Client: My target is an acyl-CoA thioester hydrolase from Bacillaceae: MHKTTSRIQIRYGETDQMGVVYHANYVIYLEIGRTDFLASLGFKYNEMEESGYVSPVLSIDVHYKKALRYGDTATVYTWLEAYDGLKMTYGYTIVNENGETAVAAKSVHLCVTREGFRPVRVRTAFPELNKAYKLVLEGDA

My starting nanobody is: EVQLVESGGGLVQTGDSLRLSCAASGSDSPFLVMAWFRQAPGKQRELVARVYLKGLTFYADFAKVRFTISRDTAKQTVYLQMSSLRPEDTAVYYCAVILNPNYYWGQGTQVTVSS

How does it sit?

Consultant: Numbering each chain sequentially, CDR2 residues R50 and Y52 hydrogen-bond to the target backbone at G42 and L41, respectively. K54, L56 and F58 lie along the target helix bearing E128, K131, A132 and L135. In CDR1, L32 meets target H2. In CDR3, I98 and P101 rest against target S40 and D36, while N100 hydrogen-bonds to the backbone of target K3 and T5. All structures and outcomes here are predictions, untested by experiment.

Client: What do L53Y and Y103L do in the first round?

Consultant: They bring a large predicted loss. Originally, L53 in CDR2 has no stable contact and Y103 in CDR3 only grazes target G42. The variant cannot be placed reliably, and neither substitution can be blamed alone.

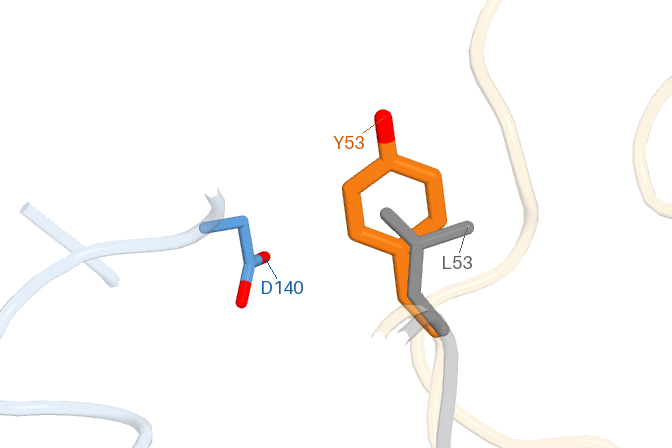
L53Y near target D140, overlaid on the parent's pose, with the old side chain gray, the new one orange and the target blue. The close-ups each come from a single predicted structure, whose polar contacts are dashed; the discussion ignores those that don't recur across predictions.

Client: And V33H, in CDR1?

Consultant: It is predicted to bind far more weakly. Valine lightly brushes target S40 and L41, and with histidine no dependable binding arrangement emerges. There may be too little room for a polar ring.

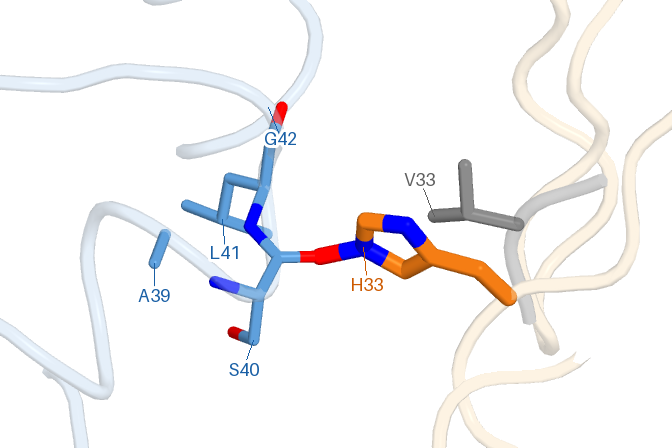
V33H beside target A39, S40, L41 and G42.

Client: What about L32M with P101V?

Consultant: A large predicted gain makes this the parent sequence. The new residues still meet target H2 and D36, respectively, while binder N100 loses target K3 and T4. Flexible methionine or a loop freed from proline may fit better, but the contacts don't explain the gain.

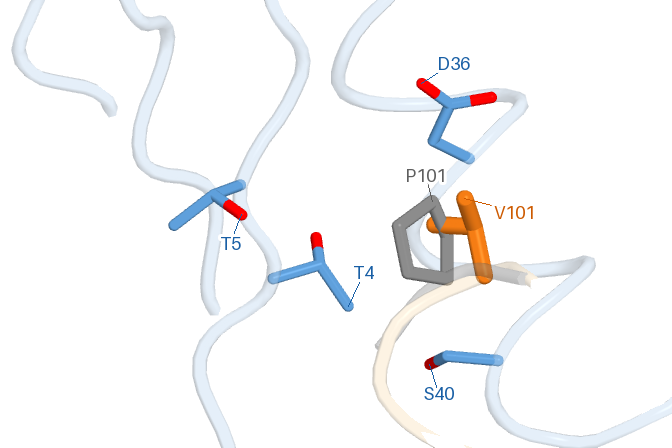
P101V with target T4, T5, D36 and S40.

Client: Suppose M32N follows?

Consultant: Predicted binding is much weaker. Methionine lies against target H2, whereas the asparagine variant has no convincing placement. Leucine also supports a bound arrangement, suggesting that this spot suits a hydrophobic side chain.

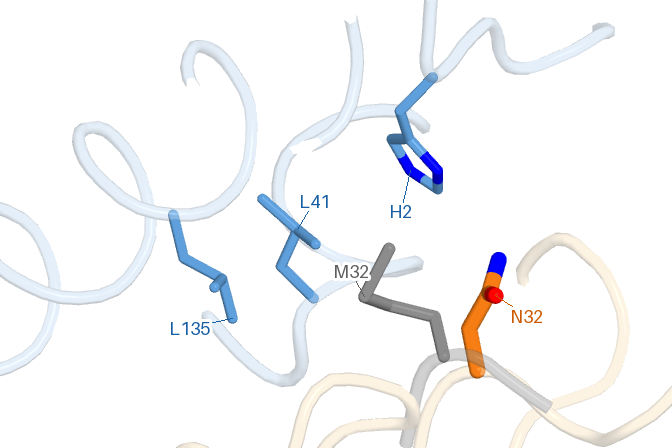
M32N with target H2, L41 and L135.

Client: How does N100D fare?

Consultant: It gives a large predicted loss. Asparagine hydrogen-bonds to both backbone and side chain of target T5, while aspartate merely skims target S40. The target strand probably needs the amide's hydrogen-bond donor, which aspartate lacks.

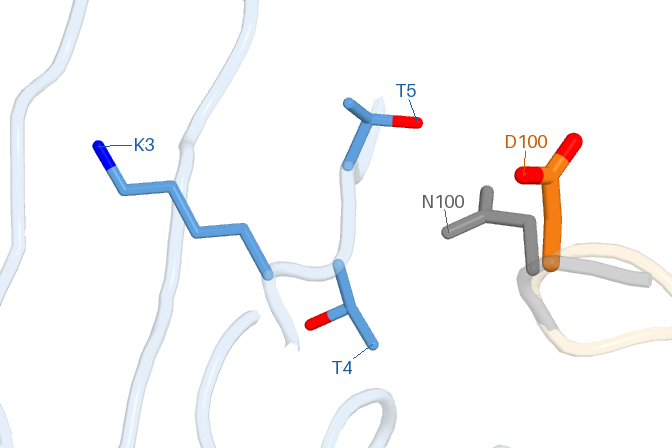
N100D with target K3, T4 and T5.

Client: What happens with L56S in CDR2?

Consultant: The variant is predicted to bind far more weakly. Leucine spans target K131, A132 and L135, but serine reaches only L135, and binder Y52 and K54 also lose helix contacts. A small polar group probably covers this greasy patch poorly.

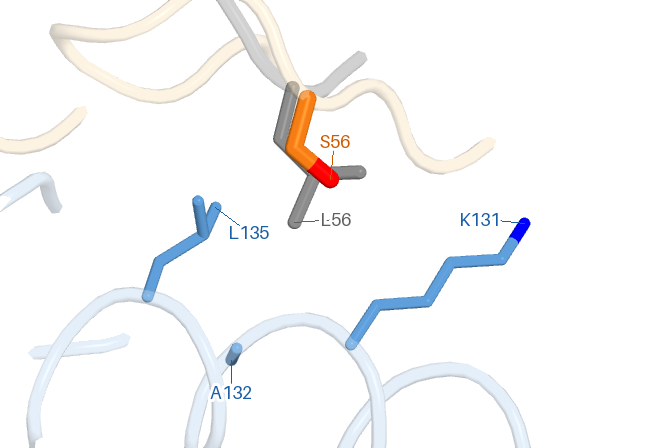
L56S facing target K131, A132 and L135.

Client: And Y103W?

Consultant: That is a predicted gain, and it joins the parent sequence. Like tyrosine, tryptophan only grazes target G42, but binder V101 now reaches target T4. The larger ring may help indirectly by positioning CDR3.

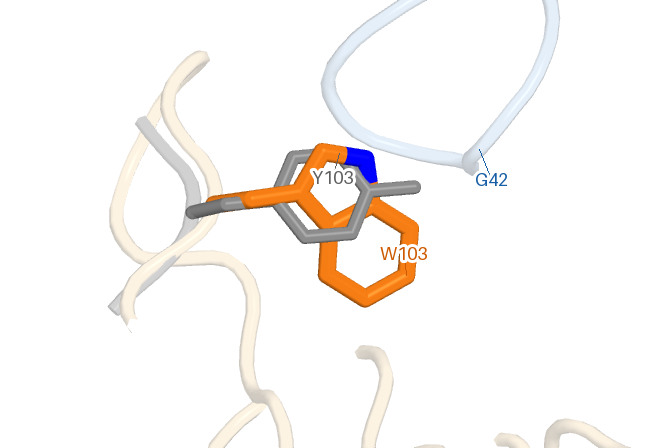
Y103W near target G42.

Client: What if V101P restores the proline?

Consultant: It is predicted to bind more weakly. Proline keeps target D36 but gives up T4, although binder N100 picks that residue up. This round isolates a benefit from valine, perhaps through a better fit against the strand.

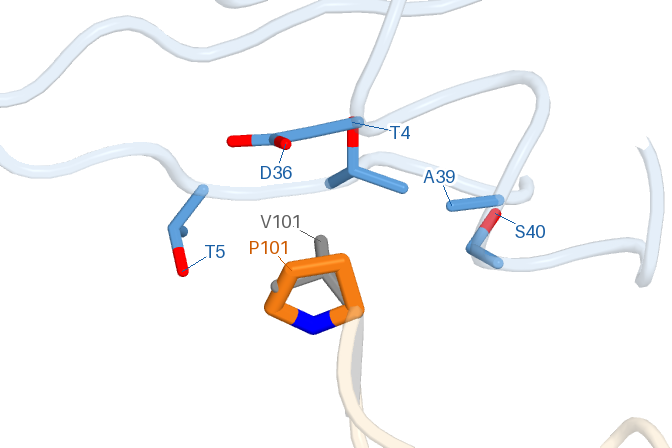
V101P with target T4, T5, D36, A39 and S40.

Client: How about R50W?

Consultant: A predicted loss follows. Tryptophan retains the hydrogen bond to the backbone of target G42, but lacks arginine's contact with target F43 and salt bridge to E128. The positive charge therefore seems useful.

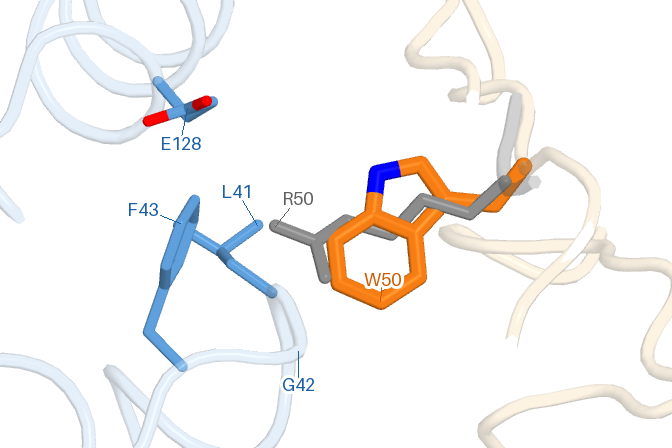
R50W with target L41, G42, F43 and E128.

Client: What does W103H do?

Consultant: It produces a large predicted loss. The light touch on target G42 disappears, as does the contact between binder V101 and target T4. A smaller, more polar ring may support the loop less well.

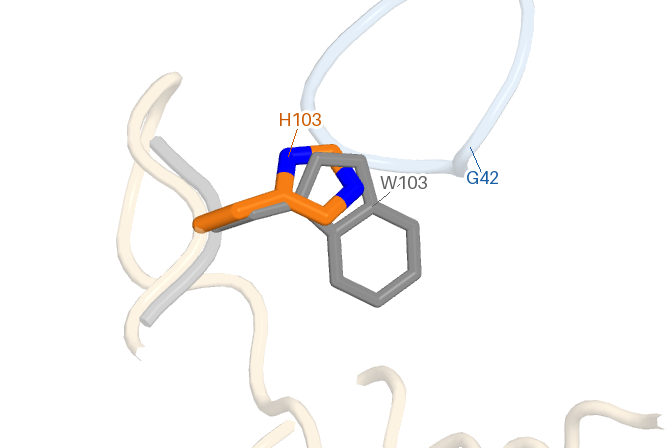
W103H near target G42.

Client: And L56V?

Consultant: Binding is predicted to weaken. Valine holds target L135 but loses K131 and A132, and binder V101 loses target T4. Valine is hydrophobic but apparently too short to replace leucine.

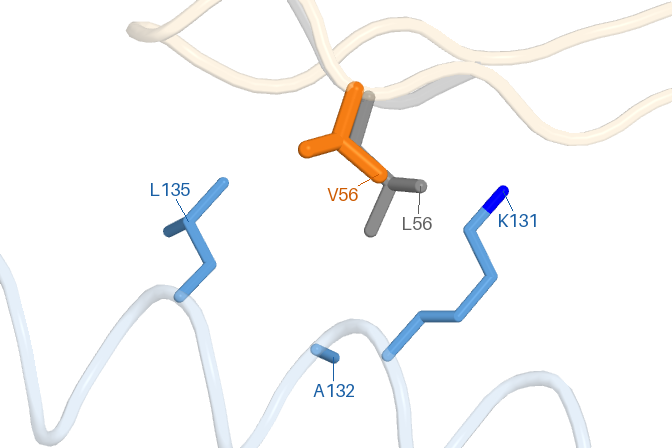
L56V facing target K131, A132 and L135.

Client: What about R50M together with L56I?

Consultant: The pair is predicted to bind much more weakly. Methionine loses all of arginine's contacts, isoleucine misses target A132, and binder N100 loses its hydrogen bonds to target T5. Removing arginine's polar interactions plausibly matters, but the two effects cannot be separated.

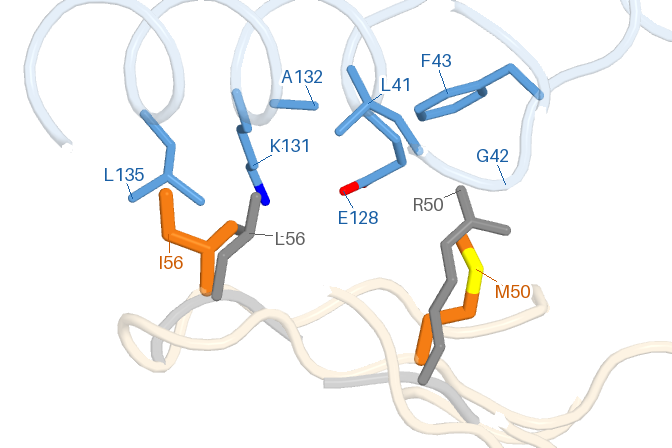
R50M and L56I with target G42, F43, E128, K131, A132 and L135.

Client: How does L56G compare with the parent sequence?

Consultant: It shows a large predicted loss. Without a side chain, glycine leaves target K131 and A132 and scarcely reaches L135, which binder K54 also loses. This again suggests that the helix needs covering.

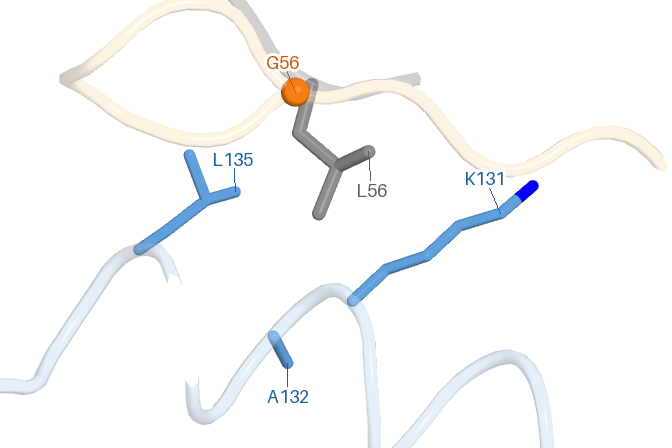
L56G facing target K131, A132 and L135.

Client: And N102D, in CDR3?

Consultant: It is predicted to bind more tightly and becomes the parent sequence. Neither residue makes a lasting target contact, so the contacts offer no explanation. An effect of charge or loop shape is possible.

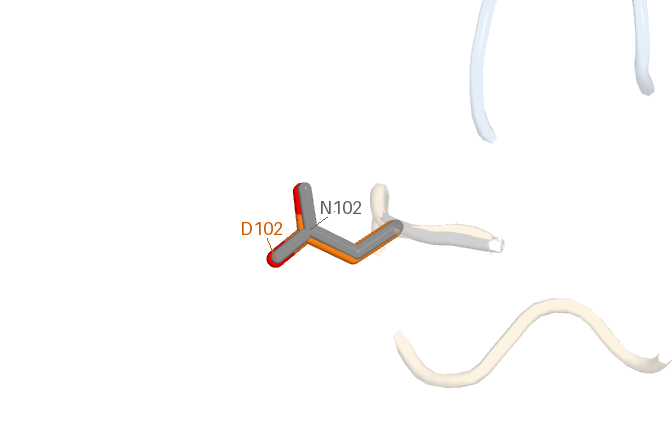
N102D, with no target residue close enough to show.

Client: What comes of L56M with V101Y?

Consultant: The result is a large predicted loss. Tyrosine adds contact with target S40 and a hydrogen bond to the T5 backbone, but binder N100 loses its own bond there. Methionine misses target K131, and binder K54 shifts from target L135 to D140 and A141. Either substitution may disturb the fit more than the new contacts repay.

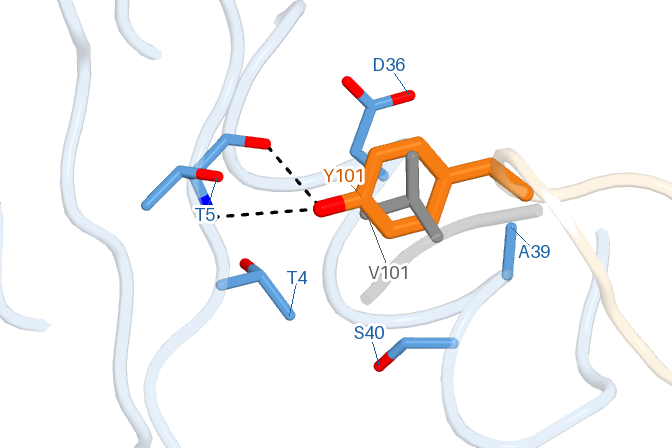
V101Y with target T4, T5, D36, A39 and S40.

Client: And L56T with F58E?

Consultant: Predicted binding is far weaker. In the parent sequence, L56 covers its helical patch and F58 leans on target E128 and K131; the variant has no trustworthy placement. Both substitutions remove hydrophobic surface, and glutamate might repel target E128, though their separate effects are unknown.

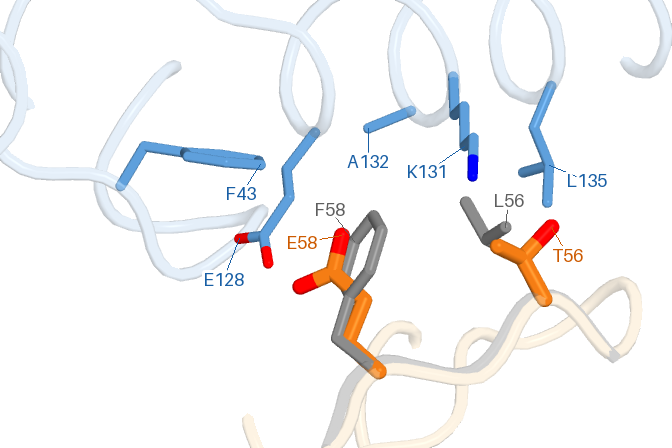
L56T and F58E overlaid on the parent's pose, with target F43, E128, K131, A132 and L135.

Client: What about K54R?

Consultant: Predicted binding is essentially unchanged, so lysine stays. Both long, positive side chains rest against target L135, probably through their similar hydrocarbon stems.

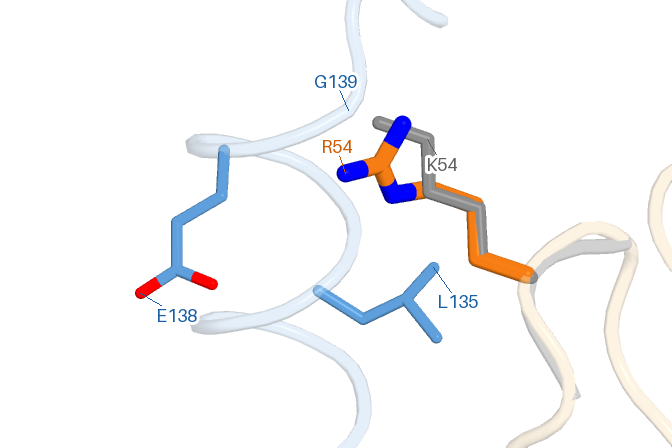
K54R with target L135, E138 and G139.

Client: Which design is best overall?

Consultant: The one carrying L32M, P101V, N102D and Y103W, which has a confidently modelled interface and is predicted to bind far more tightly than the start: EVQLVESGGGLVQTGDSLRLSCAASGSDSPFMVMAWFRQAPGKQRELVARVYLKGLTFYADFAKVRFTISRDTAKQTVYLQMSSLRPEDTAVYYCAVILNVDWYWGQGTQVTVSS

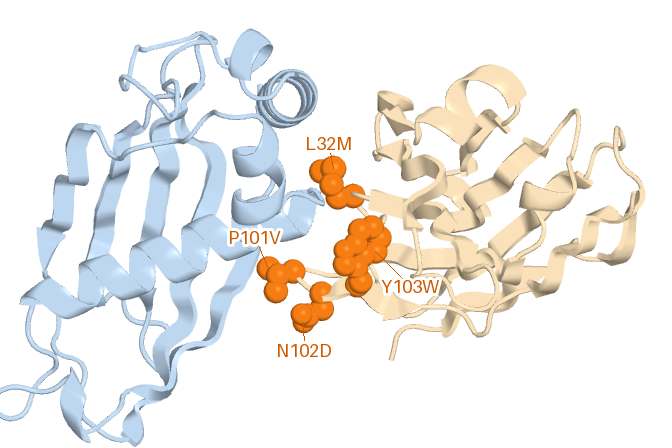
The final complex, with the target pale blue, the binder pale orange and side chains differing from the start as orange spheres.

Client: So what does this target want from a binder?

Consultant: In CDR2, the predictions favor leucine at 56 across target K131, A132 and L135, flanked by aromatic Y52 and F58. They favor arginine at 50, joining target G42 and E128, and accept lysine or arginine at 54.

In CDR3, they favor asparagine at 100 to hydrogen-bond with target T5, and valine at 101 against target T4 and D36. Aspartate at 102 and tryptophan at 103 appear to help with little or no direct contact. In CDR1, hydrophobic M32 and compact V33 suit the surface around target L41.

On the binder, the predictions argue against shortening residue 56, trading R50 for a neutral side chain, or placing asparagine at 32, histidine at 33 or 103, aspartate at 100 or proline at 101.